The target is the phage PhiH1 repressor protein from Haloferacales, possibly one domain of it.

Target sequence: MTKSDDAILELLSECGIAIPPRAIAFNIQNVSRPTIDRRLPKLERAGLVSRYDDPQGYTEITDRGRAYLAGEVDADDIEDFEE

Starting nanobody, numbered sequentially along the chain: QVQLQESGGGLVQAGGSLRLSCTTSGLTSSIGAISWFRQAPGEEREFVGAIFLKINFPDYADSVKGRFTISRDNAKNTFYLQMNSLKTEDTAVYYCAAARKTISSSPGAYSYWGQGTQVTVSS

Predicted complex (target, then binder):
């Protein structure tokens, strides 16, 4: 988990709805679009977000993602999703 | 109860402009987006664009990007679709819809719809 991951999850939690990666990038200062594109698949593998094919790439936070933000899931309990 | 009413449709020449309105009532904090769809005769409803209410961010289908603009007037509980550089291919019934969870290009993902307004673009 990175600082960018936390910022992405916090924005998605506030939105309450799936949004496209460009909306994520527009609304988070100091996180680039390439960083978002690299991190979203990893967050999905960790079960913290759900991504849609239609519209492609639209992303929303999961219940597990909300539990992580609330401190109910330890970052150390999240499986390594880098590979 | 969420209610949506479109207005502003009509006949316009190609290259012209038209502004549609979606007047809303009963929007709750659980409504995350207002979306526009269109349906030409004999075709399925096609996603046109949406505005994400919590972040005030509009998004558009590729076919209309650069020509159409979504905006809102919170004081009037109204959302607008400004359509510029209209083409005959834009002829359709235009609908606004409200989404609680997910914006999808599939009409089946939406629970709240207006009645539609006809836009006809002549050559």
């Amino acid at each position: 988990m990175t600082k960018s991951d936390d910022a992405i999850l916090e924005l998605l939690s506030e939105c309450g709805i799936a949004i496209p990666p460009r909306a994520i990038a527009f609304n988070i200062q100091n996180v680039s679009r390439p960083t978002i594109d690299r991190r979203l698949p990893k967050l999905e593998r960790a079960g913290l977000v759900s991504r849609y094919d239609d519209p492609q790439g639209y992303t929303e936070i999961t219940d597990r993602g909300r539990a992580y933000l609330a401190g109910e899931v330890d970052a150390d309990d999240i499986e390594d999703f880098e590979e | 109860q969420v209610q949506l009413q479109e207005s502003g449709g009509g006949l316009v020449q190609a290259g012209g402009s038209l502004r549609l309105s979606c007047t809303t009532s009963g929007l709750t904090s659980s409504i995350g987006a207002i979306s526009w769809f269109r349906q030409a005769p004999g075709e399925e409803r096609e996603f046109v664009g949406a505005i994400f209410l919590k972040i005030n961010f509009p998004d558009y289908a590729d076919s209309v990007k650069g020509r159409f603009t979504i905006s809102r007037d919170n004081a009037k509980n109204t959302f607008y679709l400004q359509m510029n550089s209209l083409k005959t291919e834009d002829t359709a019934v235009y609908y606004c819809a409200a989404a609680r969870k997910t914006i999808s290009s599939s009409p089946g993902a939406y629970s709240y719809w207006g009645q539609g307004t006809q836009v006809t673009v002549s050559s």

The structures described here are computed models, and the outcomes rest on predicted interface scores; neither was measured in an experiment.

## Trial 1: A33->W, I103->V, S104->Y

In silico, the affinity of the variant carrying A33->W, I103->V and S104->Y declined sharply relative to the incumbent, which at this point was the starting design. The incumbent was retained. In it, the binder's A33 (CDR1) made only slight contact with the target's I17, and S104 (CDR3) only grazed D54 and P55. I103, also in CDR3, lay against the target's Y58. With all three mutations in place, the model no longer settled on a reliable placement, so no new contacts can be read. Two of the changes put large aromatic side chains where small ones had been, and crowding is a plausible reason for the loss. The trial does not show which mutation was responsible.

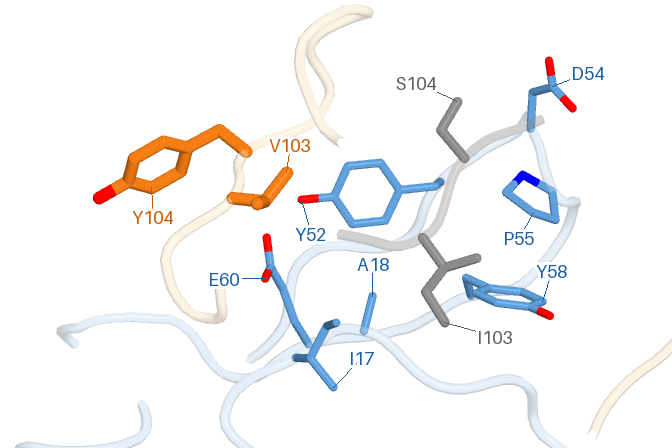
S104->Y and I103->V in CDR3, laid onto the earlier design's pose, with the old side chains in gray, the new ones in orange and target residues including Y52, D54, P55 and Y58 in blue. The close-ups each come from a single predicted structure, whose polar contacts are dashed; the text counts only contacts that most of the models share.

## Trial 2: F52->L, F57->W, D59->Y

Binding with F52->L, F57->W and D59->Y was predicted to worsen by a wide margin, and the incumbent stayed in place. All three residues belong to CDR2. In the incumbent, F52 covered the target's I19, P20 and Y58, while F57 sat against R22, A23 and F26. D59 formed a salt bridge with the target's R22 and a hydrogen bond to Y58. None of these contacts could be traced in the variant, whose pose was unreliable. Tyrosine at 59 carries no negative charge to pair with R22, which probably contributed. The shares of the smaller L52 and the larger W57 remain unknown.

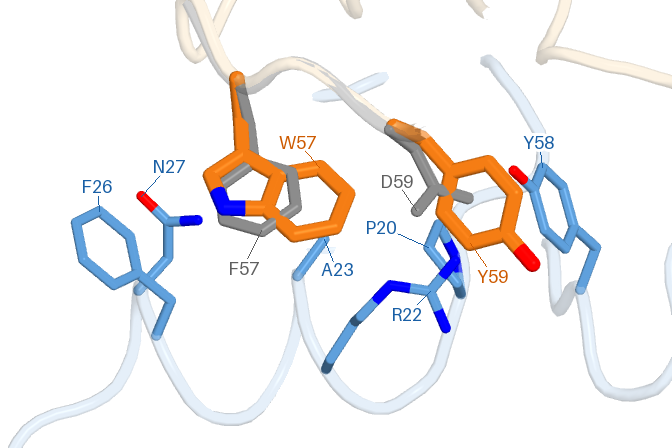
F57->W and D59->Y in CDR2, laid onto the earlier design's pose, near the target's R22, A23, F26 and Y58.

## Trial 3: G32->F, K54->R, D59->P

My guess is that G32->F, K54->R and D59->P together weaken binding: the prediction fell far below the incumbent, which was kept. G32, in CDR1, had only light contact with the target's I17. K54, in CDR2, rested on C15, and arginine would have preserved its positive charge. D59 again supplied the salt bridge to R22 and the hydrogen bond to Y58. The variant had no dependable pose. Proline is uncharged and cannot replace aspartate's salt bridge, a likely part of the problem, although the bulky phenylalanine at 32 may have mattered as well.

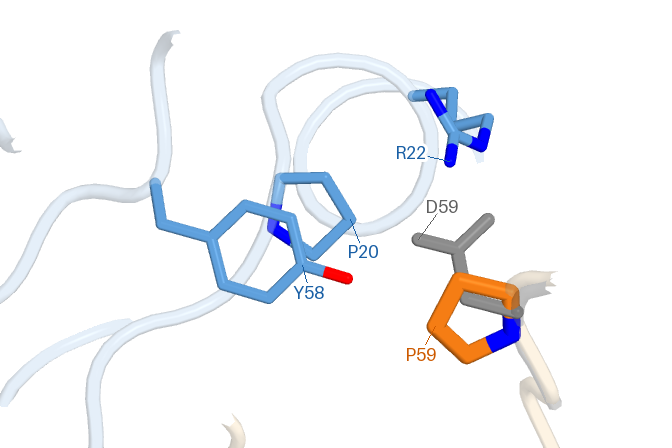
D59->P in CDR2, laid onto the earlier design's pose, with the target's P20, R22 and Y58.

## Trial 4: D59->Y, K101->R

In silico, the affinity of the D59->Y, K101->R variant declined relative to the incumbent, clearly but less severely than in the trials before it. The incumbent was not replaced. D59 held its salt bridge with the target's R22 and its hydrogen bond to Y58. K101, in CDR3, met the target's A18 through a hydrogen bond between the two backbones. Neither set of contacts could be confirmed in the variant, because its placement was uncertain. The lost negative charge at 59 is the simpler explanation, since K101->R kept a positive charge and the contact there had not depended on the side chain. With both mutations present, that remains an inference.

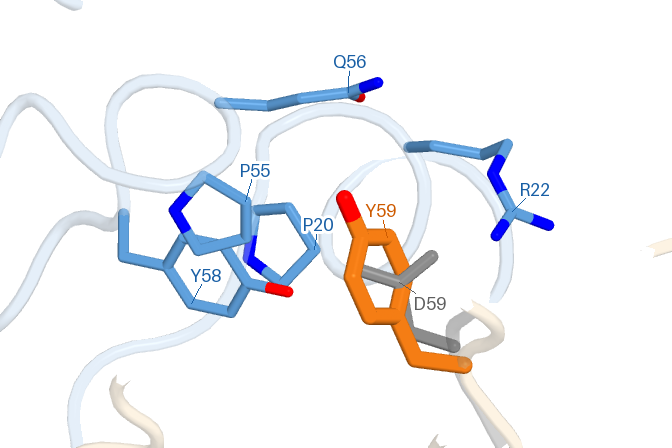
D59->Y in CDR2, with the target's P20, R22, P55, Q56 and Y58.

## Trial 5: R100->L, I103->V

Binding with R100->L and I103->V was predicted to hold at about the level of the incumbent, and the incumbent was retained. Both residues are in CDR3. R100 lay at the margin of the interface, lightly touching the target's G16 and I17, and leucine did the same. I103 rested against the target's Y58, as did the valine that replaced it. Valine is slightly smaller than isoleucine but equally nonpolar, which may be why the contact survived. The arginine's charge, for its part, had no recorded partner on the target to lose.

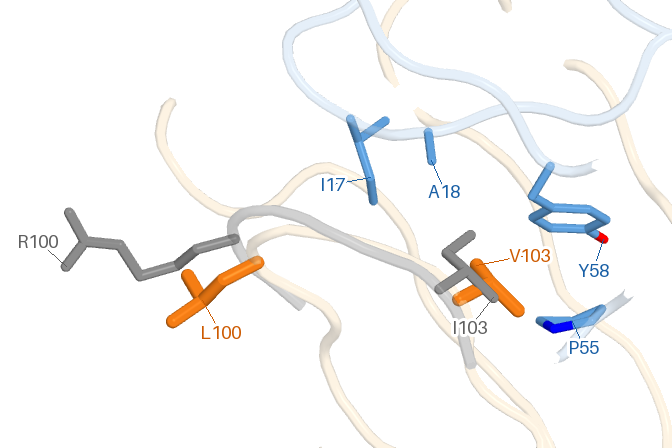
I103->V and R100->L in CDR3, with the target's I17, A18, P55 and Y58.

## Trial 6: D59->Q, K101->M

My guess is that D59->Q with K101->M weakens binding, as the predicted result was far worse than the incumbent's. No change was carried forward. The incumbent's D59 combined a salt bridge to the target's R22 with a hydrogen bond to Y58, and K101 joined its backbone to that of A18. The variant gave no trustworthy pose. Glutamine is polar and can still form hydrogen bonds, but it is neutral, so the attraction to R22's positive charge would have been lost. Methionine at 101 also removed a charge, and its effect cannot be separated from that of Q59.

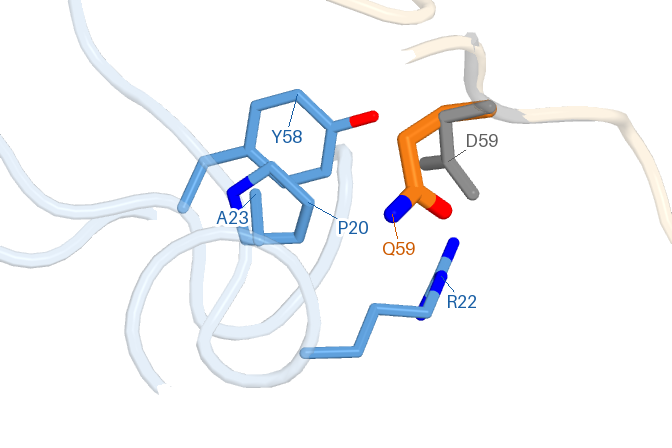
D59->Q in CDR2, laid onto the earlier design's pose, with the target's P20, R22, A23 and Y58.

## Trial 7: F57->Y, T102->G, S105->L

In silico, the affinity of the F57->Y, T102->G, S105->L variant improved greatly over the incumbent, and this design became the new incumbent. Y57 kept the contacts F57 had made with the target's R22, A23 and F26. In CDR3 the changes were larger. T102 had rested on Y52, whereas G102 formed a backbone-to-backbone hydrogen bond with G16. S105 had hydrogen-bonded to D54, whereas L105 lay against I17.

The whole pose shifted too. K54 now also reached the target's E14, D59 added packing against Y58, and the backbone of Y60 hydrogen-bonded to Q56. In exchange, K101 lost its backbone bond with A18, and I103 came away from Y58. A nonpolar leucine against a nonpolar isoleucine is a sensible match and may have helped, but the gain belongs to the three mutations jointly.

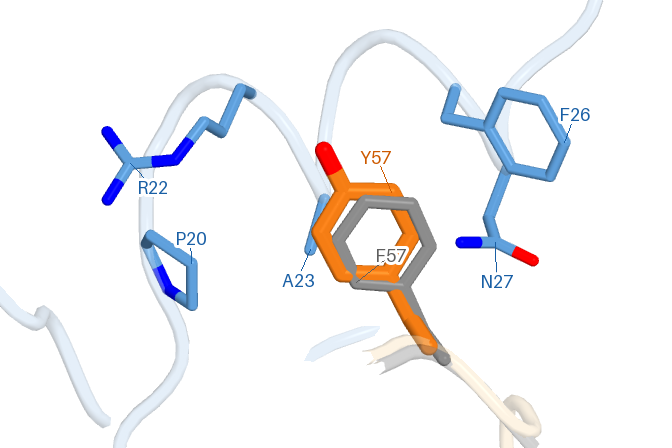
F57->Y in CDR2, with the target's P20, R22, A23, F26 and N27.

## Trial 8: Y57->M, G102->L

Binding with Y57->M and G102->L was predicted to worsen greatly, so the incumbent from trial 7 stayed. Its Y57 was set against the target's R22, A23 and F26, and its G102 shared a backbone hydrogen bond with G16. Neither interaction could be located in the variant, which lacked a dependable pose. Methionine is nonpolar but has no aromatic ring to place beside F26, a possible reason for the decline. Leucine at 102 also introduced a side chain where glycine had none, and the two effects were not separated.

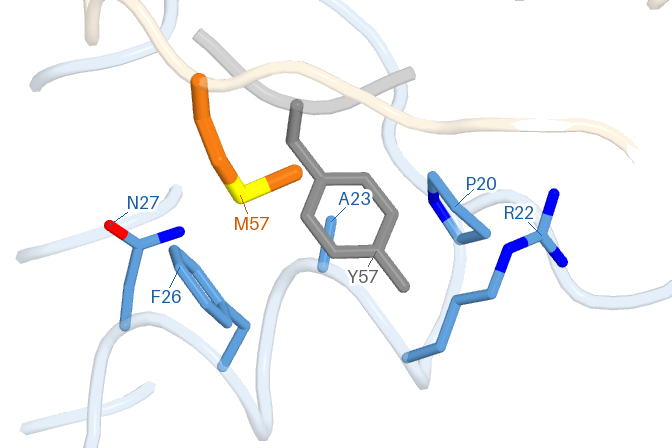
Y57->M in CDR2, with the target's P20, R22, A23, F26 and N27.

## Trial 9: R100->E, I103->V

My guess is that R100->E with I103->V leaves binding unchanged: the prediction was about level with the incumbent, which was kept. R100 had only slight contact with the target's I17, and E100 had the same. Position 103 had lost its steady contact with the target when the pose shifted, and valine did not restore one. Reversing the charge at 100 probably mattered little because its one light contact was with an uncharged residue.

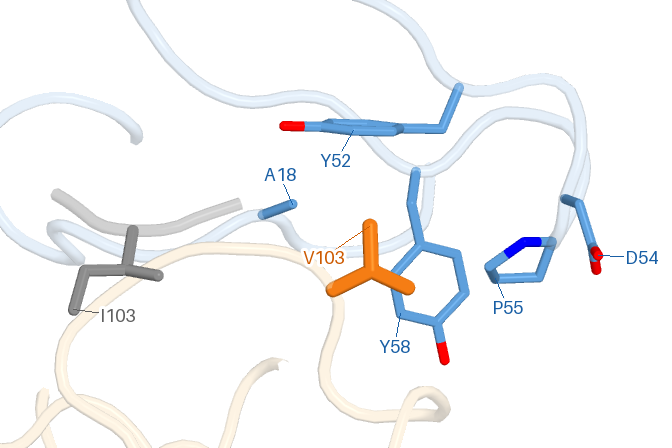
I103->V in CDR3, the old binder laid onto the new pose, with the target's A18, Y52, D54, P55 and Y58.

## Trial 10: F52->Y, D59->E

In silico, the affinity of the F52->Y, D59->E variant declined steeply relative to the incumbent, which was retained. F52 covered the target's I19, P20 and Y58. D59 touched P20 and Y58 while keeping its salt bridge to R22 and its hydrogen bond to Y58. The variant's pose was not reliable. Here loss of charge cannot be the explanation, because glutamate is as negative as aspartate. It is, however, longer, and the fit at 59 may have been too close to allow for that. Tyrosine at 52 also added a polar hydroxyl to a largely nonpolar contact, so either mutation could have done the damage.

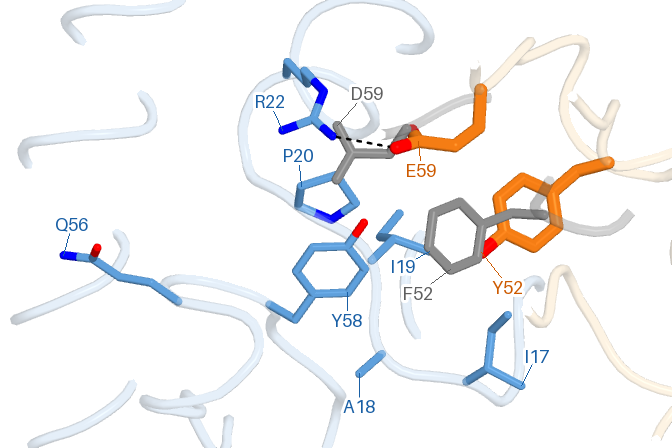
F52->Y and D59->E in CDR2, with target residues including I19, P20, R22 and Y58.

## Trial 11: Y57->F, K101->R, G102->T

Binding with Y57->F, K101->R and G102->T was predicted to worsen by a large margin, and the incumbent was unchanged. Two of these mutations restored residues of the starting design. Y57 contacted the target's R22, A23 and F26, as F57 had done earlier. K101 now lay against G16, and G102 held its backbone hydrogen bond to that same residue. No reliable pose was found for the variant. Threonine's added bulk may have disturbed the close approach of G102 to G16, but the contacts do not settle the matter.

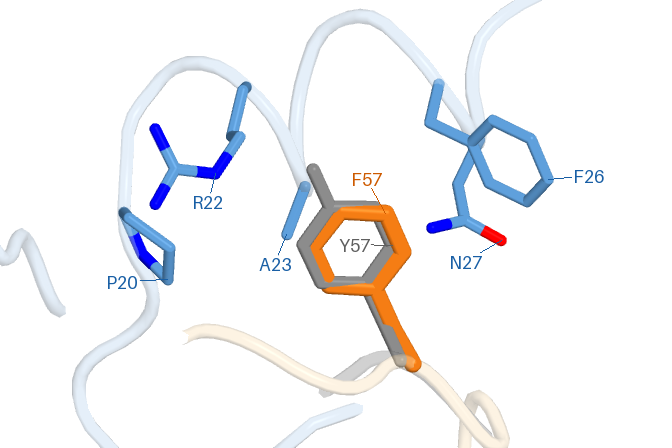
Y57->F in CDR2, with the target's P20, R22, A23, F26 and N27.

## Trial 12: S104->M, S106->M

My guess is that S104->M with S106->M weakens binding, since the prediction dropped far below the incumbent. The incumbent was kept. S104 had brushed the target's Y52 and E60, while S106 had no steady contact. The variant could not be placed with confidence. Methionine is much larger than serine and cannot offer a hydroxyl, so two such changes close together in CDR3 may have crowded the loop. Little in the earlier contacts foretold so large an effect.

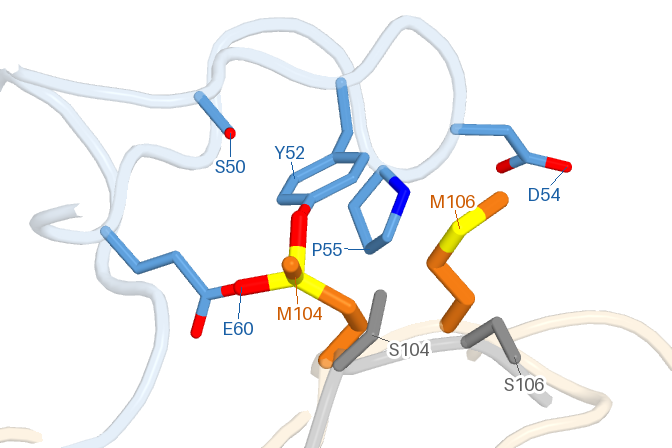
S104->M and S106->M in CDR3, with the target's S50, Y52, D54, P55 and E60.

## Trial 13: F52->V, G102->D, L105->F

In silico, the affinity of the F52->V, G102->D, L105->F variant declined heavily relative to the incumbent, and nothing was carried forward. The incumbent's F52 spread over the target's I19, P20 and Y58, G102 bonded through its backbone to G16, and L105 rested on I17. The variant's pose was too uncertain to show what replaced them. Valine is nonpolar but much smaller than phenylalanine, so it probably covered less of the target's surface. The charge added at 102 and the larger ring at 105 are equally open suspects.

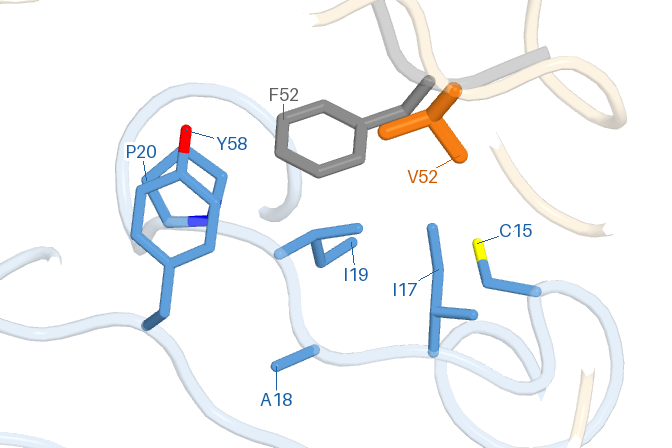
F52->V in CDR2, with the target's C15, I17, A18, I19, P20 and Y58.

## Trial 14: D59->Q, R100->W

Binding with D59->Q and R100->W was predicted to worsen markedly, leaving the incumbent in place. D59 still joined the target's R22 by a salt bridge and Y58 by a hydrogen bond, with further contact to P20 and Y58. R100 only skimmed I17. The variant had no dependable pose. Neutral glutamine could not have maintained the salt bridge, the likeliest single reason, though the bulky tryptophan at 100 may have added to the loss.

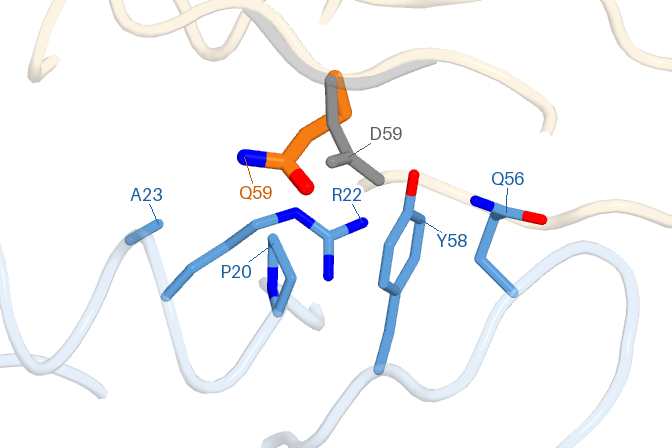
D59->Q in CDR2, laid onto the earlier design's pose, with the target's P20, R22, A23, Q56 and Y58.

## Trial 15: A33->R, Y57->F

My guess is that A33->R with Y57->F weakens binding; the predicted decline was large, and the incumbent was retained. A33 made faint contact with the target's I17, and Y57 lay along R22, A23 and F26. Neither contact could be followed into the variant, whose placement was unreliable. Arginine is long and charged, a poor match for a small space beside a nonpolar isoleucine, and this may have been the main fault. Phenylalanine had made the same contacts at 57 in the starting design, so its part in the loss is unclear.

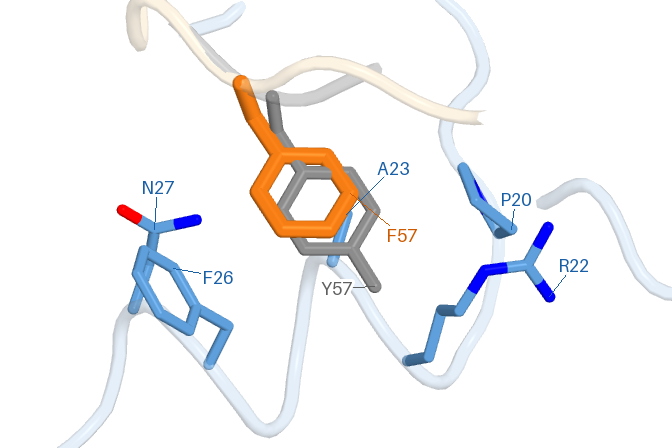
Y57->F in CDR2, with the target's P20, R22, A23, F26 and N27.

## Trial 16: K54->V, P107->D

In silico, the affinity of the K54->V, P107->D variant improved plainly over the incumbent, and the design became the new incumbent. V54 kept K54's contacts with the target's E14 and C15. P107, in CDR3, had rested on P55, and D107 made no steady contact.

Other contacts were rearranged. F47, in the framework, exchanged Q56 for Y58, F52 extended to I17, and L105 reached Y52. Meanwhile I55 left I19, and Y57 left R22. Valine's compact nonpolar side chain may suit C15 better than a lysine, but the two mutations were not tested apart.

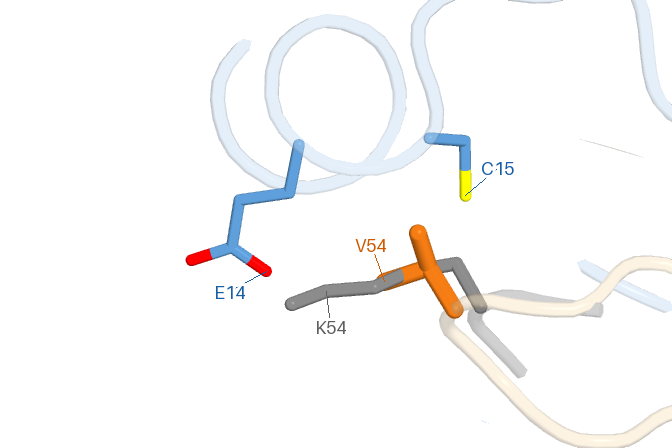
K54->V in CDR2, with the target's E14 and C15.

## Trial 17: V54->M, D59->Q, K101->L

Binding with V54->M, D59->Q and K101->L was predicted to worsen greatly, so the incumbent from trial 16 was kept. Its V54 lay against the target's E14 and C15, and its K101 against G16. D59 contacted P20, bridged to R22 and hydrogen-bonded to Y58. The variant gave no reliable pose. Glutamine again removed the charge that paired with R22, a probable cause, while the effects of M54 and L101 stayed hidden behind it.

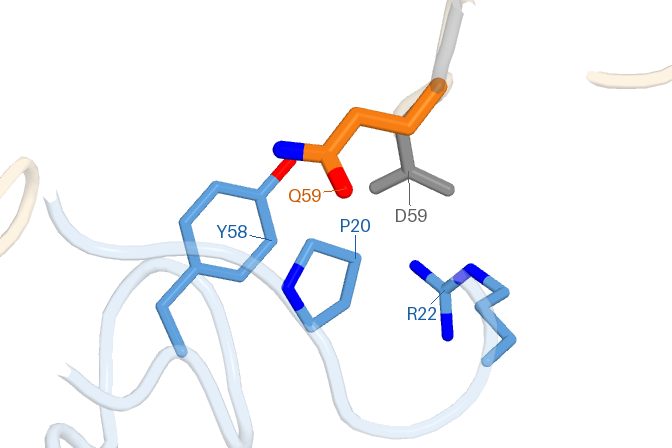
D59->Q in CDR2, laid onto the earlier design's pose, with the target's P20, R22 and Y58.

## Trial 18: R100->Y, S104->D

My guess is that R100->Y with S104->D weakens binding, the prediction being far worse than for the incumbent, which was retained. This time the variant's contacts could be read. Y100 still touched the target's I17 lightly but no longer G16. D104 kept a slight contact with Y52 and lost the one with E60. The backbone hydrogen bond from S106 to Y52 also disappeared, while Y57 regained R22. Repulsion between the new aspartate and the target's negatively charged E60 may have pushed this part of CDR3 away.

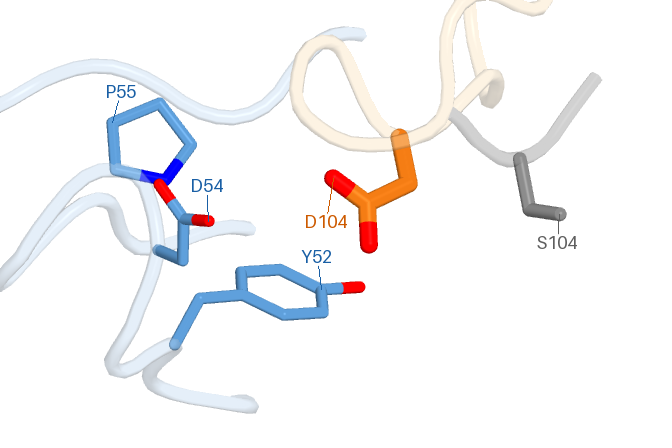
S104->D in CDR3, the old binder laid onto the new pose, with the target's Y52, D54 and P55.

## The best design

The best design overall was the one from trial 16, which carries K54->V, F57->Y, T102->G, S105->L and P107->D. Its predicted affinity was far better than that of the starting design.

Best design sequence: QVQLQESGGGLVQAGGSLRLSCTTSGLTSSIGAISWFRQAPGEEREFVGAIFLVINYPDYADSVKGRFTISRDNAKNTFYLQMNSLKTEDTAVYYCAAARKGISLSDGAYSYWGQGTQVTVSS

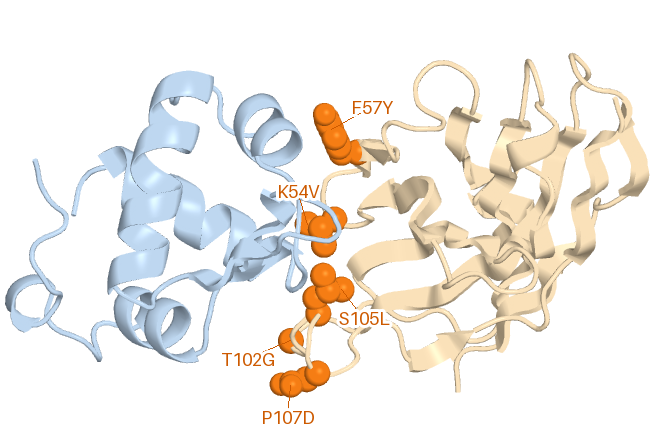
The whole final complex, with the target in pale blue, the binder in pale orange and the side chains that differ from the start as orange spheres.

## What this target wants from a binder

The predictions favor a CDR2 that covers the target's nonpolar surface and places one negative charge at R22. At 59 that means aspartate: tyrosine, proline, glutamine and glutamate all accompanied losses, though always alongside other mutations. At 52 they favor phenylalanine, which reaches I17, I19, P20, A23 and Y58 in the best design; leucine, valine and tyrosine all appeared in weaker variants. An aromatic residue suits 57, beside A23 and F26. Tyrosine was present in both improvements, but its advantage over phenylalanine was never isolated. A small nonpolar residue at 54 fits E14 and C15.

In CDR3, the predictions favor glycine at 102, where the backbone meets G16, and leucine at 105, which contacts Y52 and whose backbone bonds to Y52 and E60. Lysine is the safer choice at 101, since every variant that replaced it did worse, again in company. Position 103 tolerates isoleucine or valine, and 100 accepted leucine or glutamate without loss.

Bulk at 33 and 104, and added negative charge at 104 near E60, are best avoided. The binder's framework K65 lies close to the target's R22, a pairing of like charges that no trial addressed.